Design review of a minibinder against a Leeuwenhoekiella BLUF domain protein

An aspartate on a strand of the target, a BLUF domain-containing protein from Leeuwenhoekiella, offered a negative charge beside a patch of leucine and isoleucine side chains. A 63-residue minibinder faced this site with its own strands. All structures and outcomes here were computed, and none was tested experimentally.

Target sequence: MFYYLIYLSDSSNSTTPNAIQDILDNVADWNKELDISGFLVYRDGNFLQLLEGNKNEVLALFSKIKNDKRHKNVTQILEDESENRIFSDYESGFLVPKNKLVLDKLNNYLLNLKLLENQKINSTISILENILAKMH

Starting binder: IFKKGSTLKLLSKQKSKDEDGNTVYAYVILETYGKERTLYIFRIVFDKKGNYLKIPIRIFDLN

Computed backbone of the complex, before any changes:
């Protein structure tokens, strides 16, 4: 069983573009060390992140994330368990879309998961797709 | 704010502190009305004395 958690947050008013870029450049390596897969998207002052892995490791990471001063208003959207990883086969397991091309890859991956996946996760994927669409 | 006859599901509930030390209660609610689905994020803010300050709402139309 794998645990996943989705949160939405706002960048802090004092967080510079360089600080945002530093987050985006480093999050994949940190999460890889914890065997945590998922994605982090930043658009127009908002972060959307999915964290997937061992429940205790994901919850410990999320606790650190909630205390990170570079963002605020951290709101857990949902959490659930799955028999299979959502991102088990995508590039070391964590995606950080830095441009439209990579964001389009994420959207296509989610669509393919809906076409191939068990119906229990399709509701979660639908919520993600709609939040991503609103983040332009 | 909710439609009469809709079904409501609480997806998430959390308590936290903001940058000013205010207490924030966050609720994520999925409303289903027929084929229509709407996601609401309520953030209810109270000051250090317990006085209500504000309730920002974020709404995502999932249709």
């Amino acid at each position: 069983m794998f645990y996943y958690l989705i949160y939405l947050s706002d960048s802090s008013n004092s967080t510079t573009p360089n600080a945002i870029q530093d987050i985006l450049d480093n999050v994949a390596d940190w999460n890889k060390e914890l065997d945590i897969s998922g994605f982090l998207v930043y658009r127009d002052g908002n972060f959307l992140q999915l964290l997937e892995g061992n429940k205790n490791e994901v919850l410990a990471l999320f606790s650190k994330i909630k205390n990170d001063k570079r963002h605020k208003n951290v709101t857990q959207i949902l959490e659930d368990e799955s028999e299979n990883r959502i991102f088990s086969d995508y590039e070391s397991g964590f995606l950080v879309p830095k441009n439209k091309l990579v964001l389009d890859k994420l959207n296509n991956y989610l669509l393919n998961l809906k076409l191939l996946e068990n119906q229990k996760i399709n509701s979660t994927i639908s919520i993600l797709e709609n939040i991503l669409a609103k983040m332009h | 704010i909710f439609k009469k006859g809709s079904t409501l599901k609480l997806l998430s509930k959390q308590k936290s502190k903001d940058e000013d030390g205010n207490t924030v209660y966050a609720y994520v609610i999925l409303e289903t009305y027929g084929k229509e689905r709407t996601l609401y994020i309520f953030r209810i803010v109270f000051d250090k004395k317990g006085n209500y300050l504000k309730i920002p709402i974020r709404i995502f139309d999932l249709n």

Initially, binder R58 formed a salt bridge with that aspartate, target D10. Binder S12, Q14 and R43 hydrogen-bonded along target N73 to Q76, while binder V28, L39, I41, F60 and L62 covered mostly nonpolar surface. Each variant was made from the template, the best design at that point. Below, residues belong to the binder unless marked as the target's.

1. S12V+I41N+R58G+D61L was disfavored by the calculation, and the binder could not be placed reliably. I41 had rested against target T75 and I77, and R58 had bonded to target D10 and N46. Asparagine offers less nonpolar surface and glycine cannot form a salt bridge, so either could have contributed, though neither was isolated.

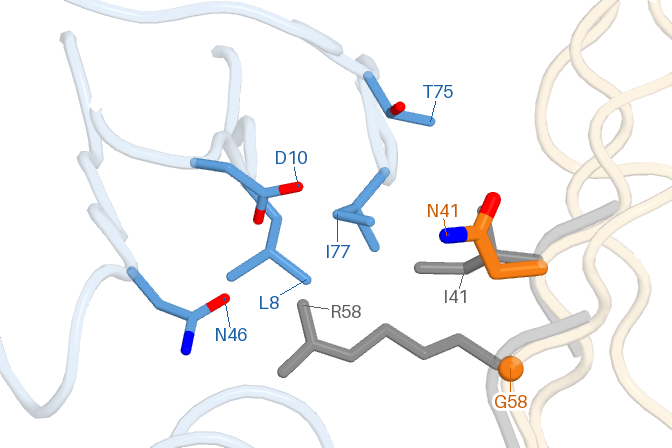
I41N and R58G laid onto the template's pose near target L8, D10, N46, T75 and I77, with old side chains gray, new ones orange and target residues blue. Throughout, dashed lines are the polar contacts of just the one model drawn; the text follows the consensus of the predictions, so the two can differ.

2. With A26T+L39E, computed binding went down sharply, leaving no dependable pose. A26 had only grazed target T75, whereas L39, on the third strand, had lain against target I131. Putting a carboxylate against that isoleucine was the likelier cost.

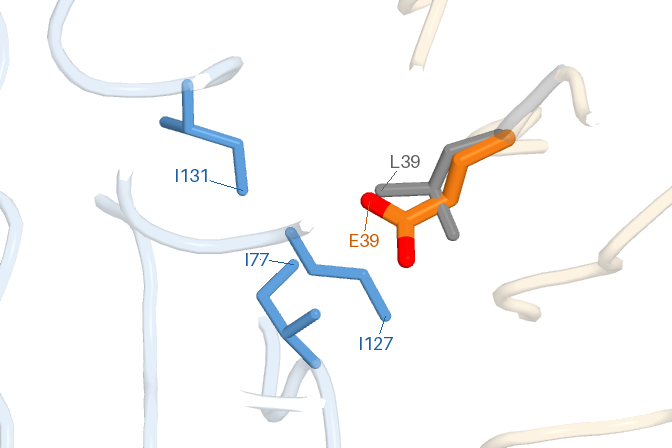
L39E laid onto the template's pose, with target I77, I127 and I131.

3. The predicted effect of L11E+D61L was negative. L11 had brushed target I77, L78 and I127, and D61 had just reached target N130 and K134. The new placement was uncertain, but a charge beside the nonpolar cluster, or the loss of an acid near the lysine, may have been responsible.

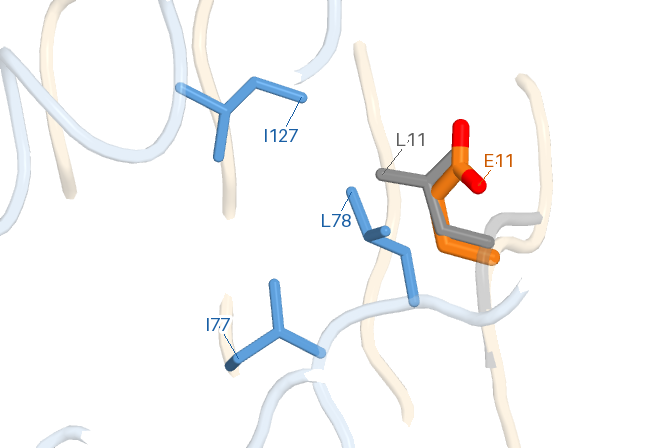
L11E with target I77, L78 and I127.

4. A26N+V28F was predicted to be very harmful, and no convincing complex emerged. Both positions lay on the second strand, with A26 near target T75 and V28 fitted against target I77. The larger side chains may have crowded this part of the interface.

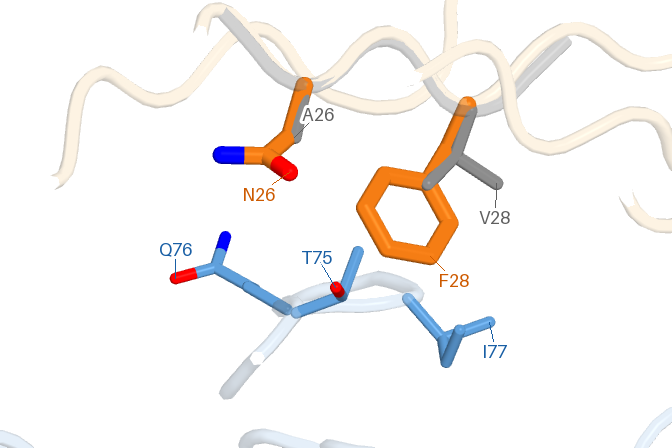
V28F and A26N laid onto the template's pose, with target T75, Q76 and I77.

5. Y40F+V45A+K49D+I55M lowered computed binding. None of the original residues had consistently touched the target. M55 now made marginal contact with target N73, and the hydrogen bond from R43 to that asparagine moved to its backbone. These small changes did not clearly explain the decline.

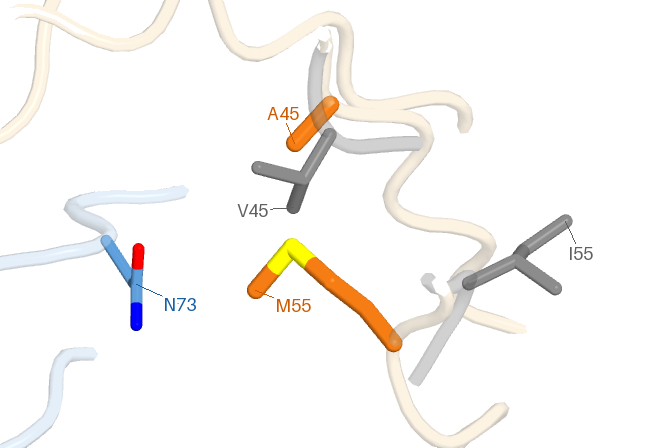
I55M and V45A near target N73, with the old binder laid onto the new pose.

6. The calculation strongly disfavored L11Y+R37E+I41E+R43K and left the binding mode unresolved. R37 had hydrogen-bonded to target S126, and R43 to target N73 and T75. Lysine cannot reproduce arginine's spread of hydrogen-bond donors, and E41 put a charge where isoleucine had met target I77. Both were plausible causes among the combined mutations.

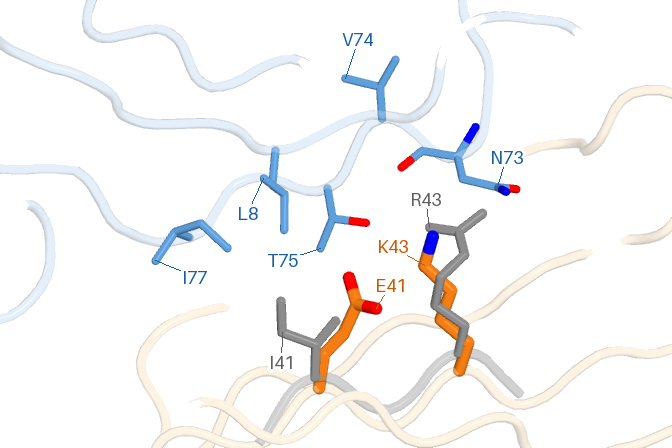
R43K and I41E laid onto the template's pose, with target L8, N73, V74, T75 and I77.

7. L39I alone was predicted to be harmful, and the binder's position became uncertain. Isoleucine is about as nonpolar as leucine but branches closer to the backbone. The fit against target I131 therefore appeared to depend on shape as well as hydrophobicity.

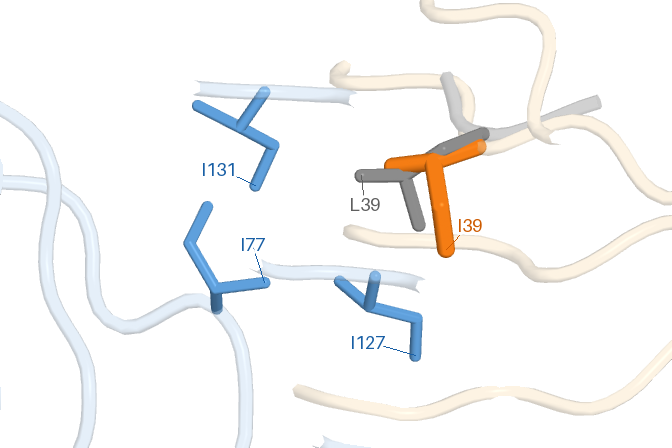
L39I with target I77, I127 and I131.

8. G5D+Y33S+K35D+I55M left computed binding about the same, and the template was kept. These loop and strand positions made no lasting target contact before or after. The tolerance of I55M here suggested that the other mutations had caused the decline in variant 5.

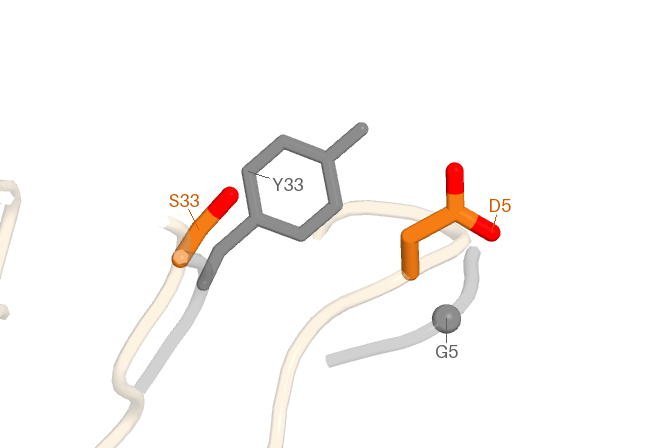
G5D and Y33S, with no target residue close enough to draw.

9. T7I was predicted to be harmless but brought no gain, so it was not kept. Neither side chain engaged the target steadily from this first-strand position, which presumably left the added nonpolar surface without a partner.

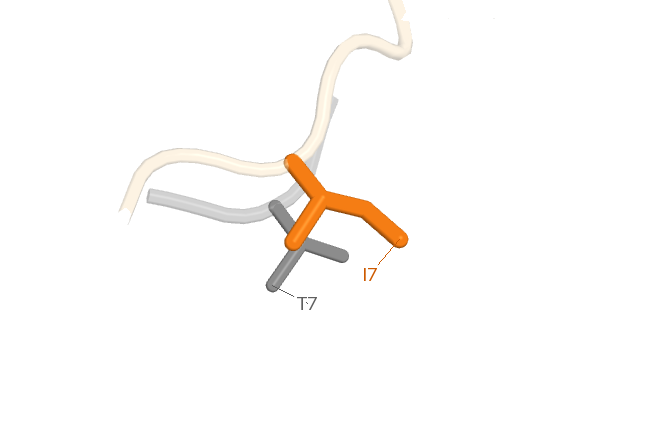
T7I, with no target residue close enough to draw.

10. Computed binding fell steeply with R43L, and no trustworthy pose remained. From the third strand, arginine had both lain against target N73 and hydrogen-bonded to target N73 and T75. Leucine is shorter and has no side-chain donors, so this single mutation pointed to a need for reach and polarity.

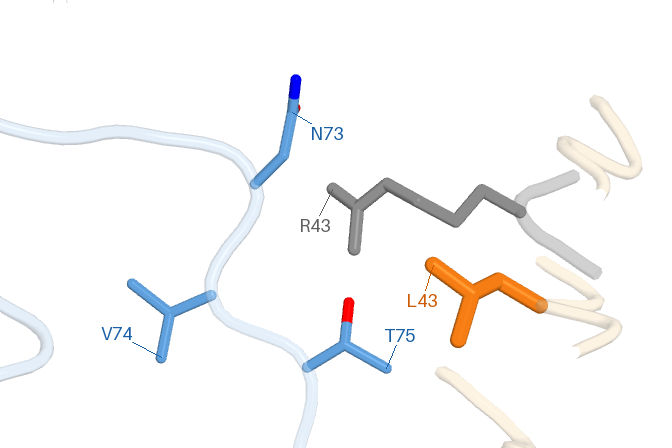
R43L with target N73, V74 and T75.

11. The predicted effect of G5D alone was neutral, and the template stayed. This loop position had no stable target contact in either form. Elsewhere, F60 lost its contact with target L8 at no evident cost.

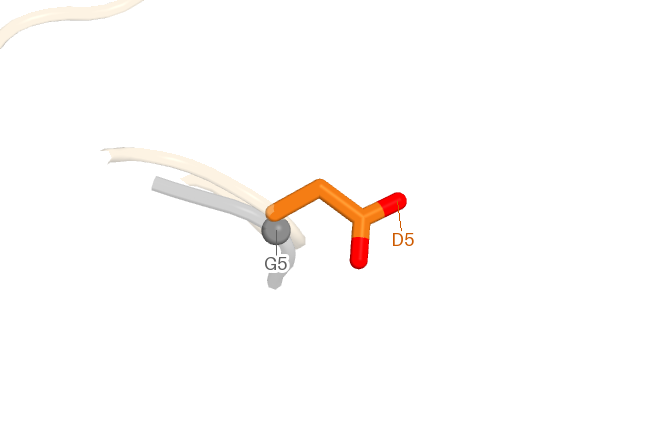
G5D, with no target residue close enough to draw.

12. L11V+Q14N+L39W+R43V was disfavored by the calculation, with no reliable placement. Q14 had hydrogen-bonded to the backbone of target V74 and Q76, which the shorter asparagine might not reach. The variant also replaced L39 and R43, each already sensitive to a single mutation, so the cause could not be assigned.

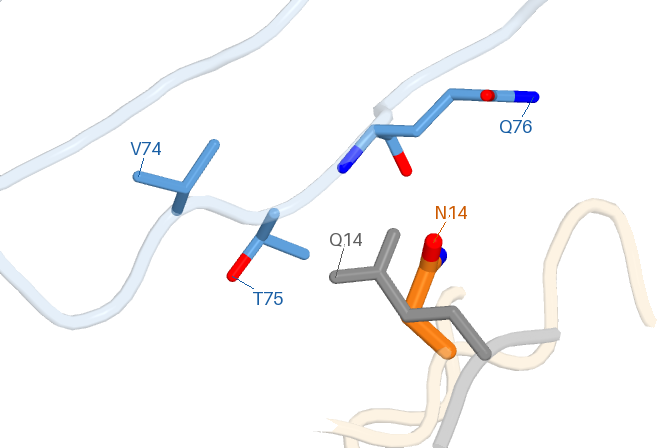
Q14N laid onto the template's pose, with target V74, T75 and Q76.

13. Q14Y+R58Y had a strongly negative predicted effect, and the complex became ill-defined. Tyrosines replaced the glutamine that had bonded to the target's backbone and the arginine that had paired with target D10. A bulky, neutral ring probably substituted poorly in one or both roles.

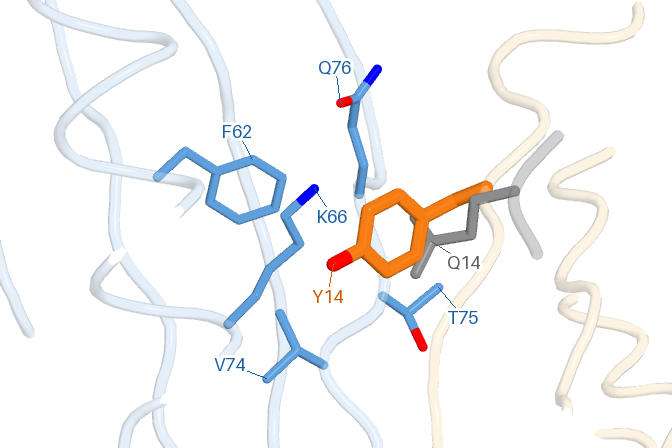
Q14Y with target F62, K66, V74, T75 and Q76.

14. L62K was favored by the calculation and became the template. Near the binder's C-terminus, leucine had leaned on target I127 and N130, whereas lysine only skimmed the latter. L30 now met target I127, L39 reached target I77, and R37 exchanged its bond to target S126 for one from its own backbone to target N130. The gain seemed to come from this resettling more than from any contact of the lysine.

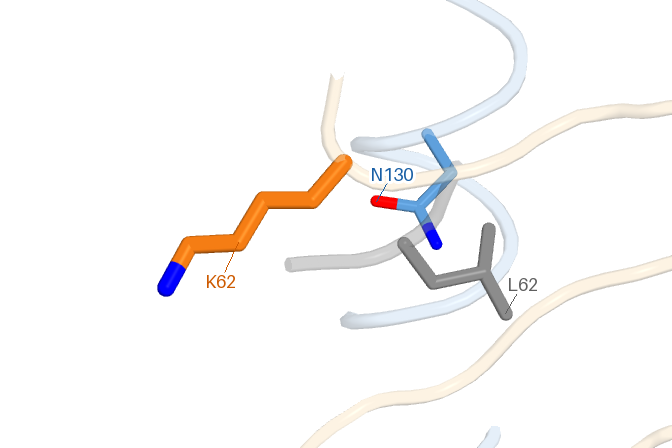
L62K near target N130, with the old binder laid onto the new pose.

15. With R37E+P56F, computed binding went up, and both mutations were carried forward. E37 kept the backbone bond to target N130 and added a hydrogen bond to target S123, while N63 lost its backbone bond to target K134. F56 made no steady target contact, though removing a proline may have regularized the fourth strand. Neither mutation could be credited alone. R37E had also appeared in variant 6, whose decline therefore probably owed more to its other mutations.

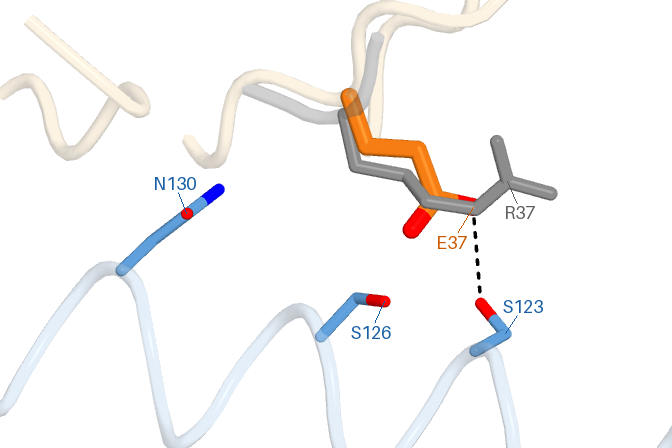
R37E with target S123, S126 and N130.

16. Q14R+L30F+R43V+D61F was predicted to be highly harmful and yielded no credible pose. In the template, Q14 had engaged target T75 and Q76, L30 had covered target I127, and D61 had formed a salt bridge with target K134. Losing R43 was a likely contributor, given variant 10, but all these contacts were at stake.

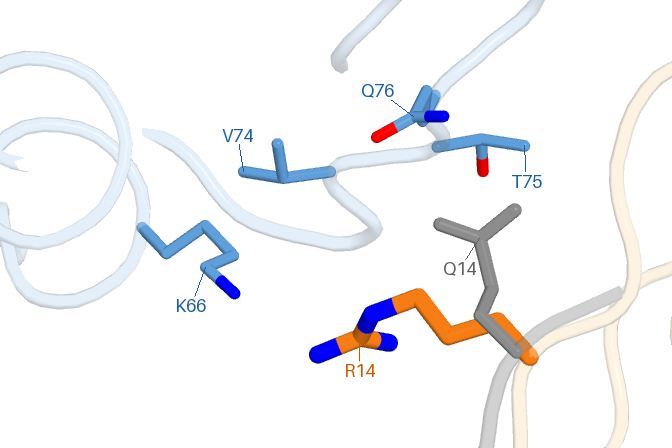
Q14R laid onto the template's pose, with target K66, V74, T75 and Q76.

17. The calculation was indifferent to K4D+K9E+E37K+F46Y, which was not adopted. Of these positions, only 37 steadily met the target. Lysine there rested against target S123 in place of the hydrogen bond and preserved the backbone bond to target N130. The sign of the charge thus seemed to matter little in this pose.

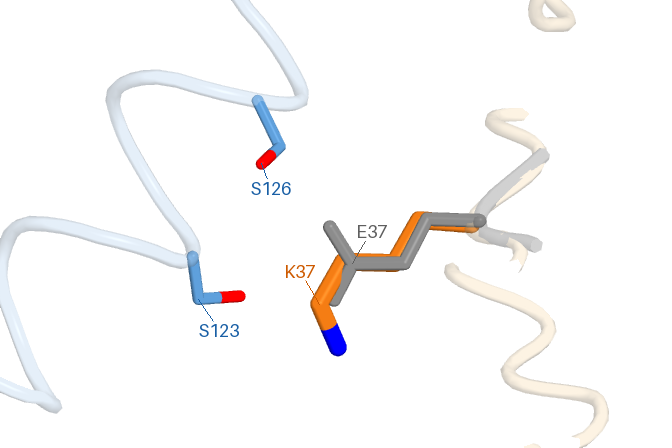
E37K with target S123 and S126.

18. I1L+T7I+K9E+K13S was predicted to be helpful and became the template. None of these residues held a target contact before or after, yet the pose shifted. L11 settled against target I127, while S12 met target L78 and moved its hydrogen bond from the backbone of target Q76 to that of target I77. Q14 gave up target T75 and the backbone of target Q76. The effect was apparently indirect, and the contacts did not reveal which mutation produced it.

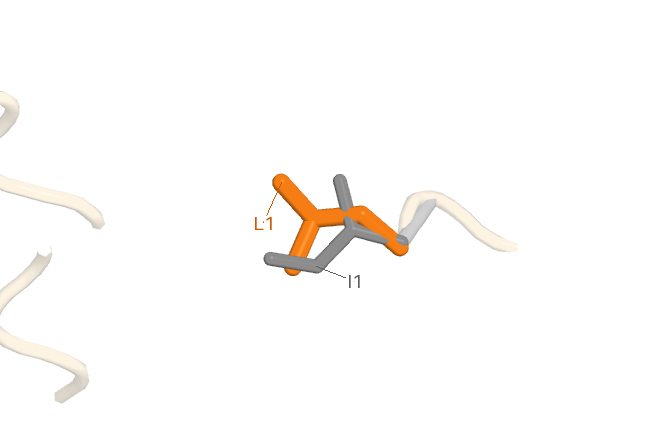
I1L with the old binder laid onto the new pose and no target residue close enough to draw.

The best design was variant 18, which carried I1L+T7I+K9E+K13S+R37E+P56F+L62K. Its computed binding was far better than that of the start, and its interface was predicted with confidence.

Final binder: LFKKGSILELLSSQKSKDEDGNTVYAYVILETYGKEETLYIFRIVFDKKGNYLKIFIRIFDKN

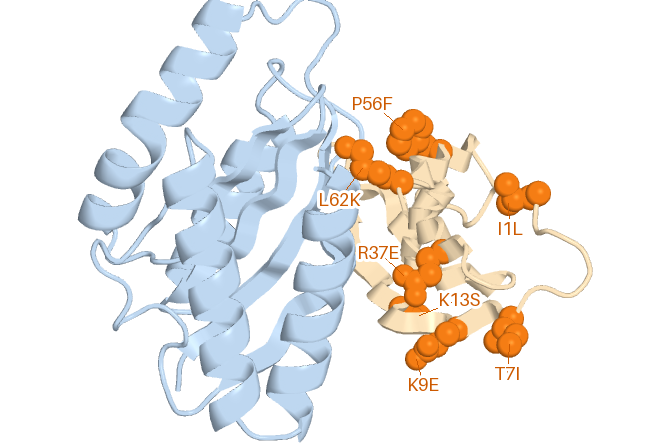
The whole final complex, with the target pale blue, the binder pale orange and side chains that differ from the start as orange spheres.

The predictions favored a nonpolar center flanked by long polar side chains. The clearest evidence was for arginine at 43, bonding to target V74 and T75 in the final model, and leucine at 39, against target I131 and K134. Combined mutations gave weaker support for arginine at 58 opposite target D10 and N46, glutamine at 14 beside target Q76, and aliphatic residues at 11, 28 and 41, which ended against target I127, I77 and L8, respectively. F60, never mutated, covered target N46, K134 and M135. In the final pose, F56 also lay against target D10 and N73, and E37 paired with target K134, though neither contact was tested separately.

Lysine was preferred over leucine at 62, and positions away from the interface were often tolerant, although changing them could move computed binding either way. The predictions argued against replacing R43 or even reshaping L39 and, less directly, against removing R58, enlarging the residues at 26 and 28, or placing acids at 11, 39 or 41.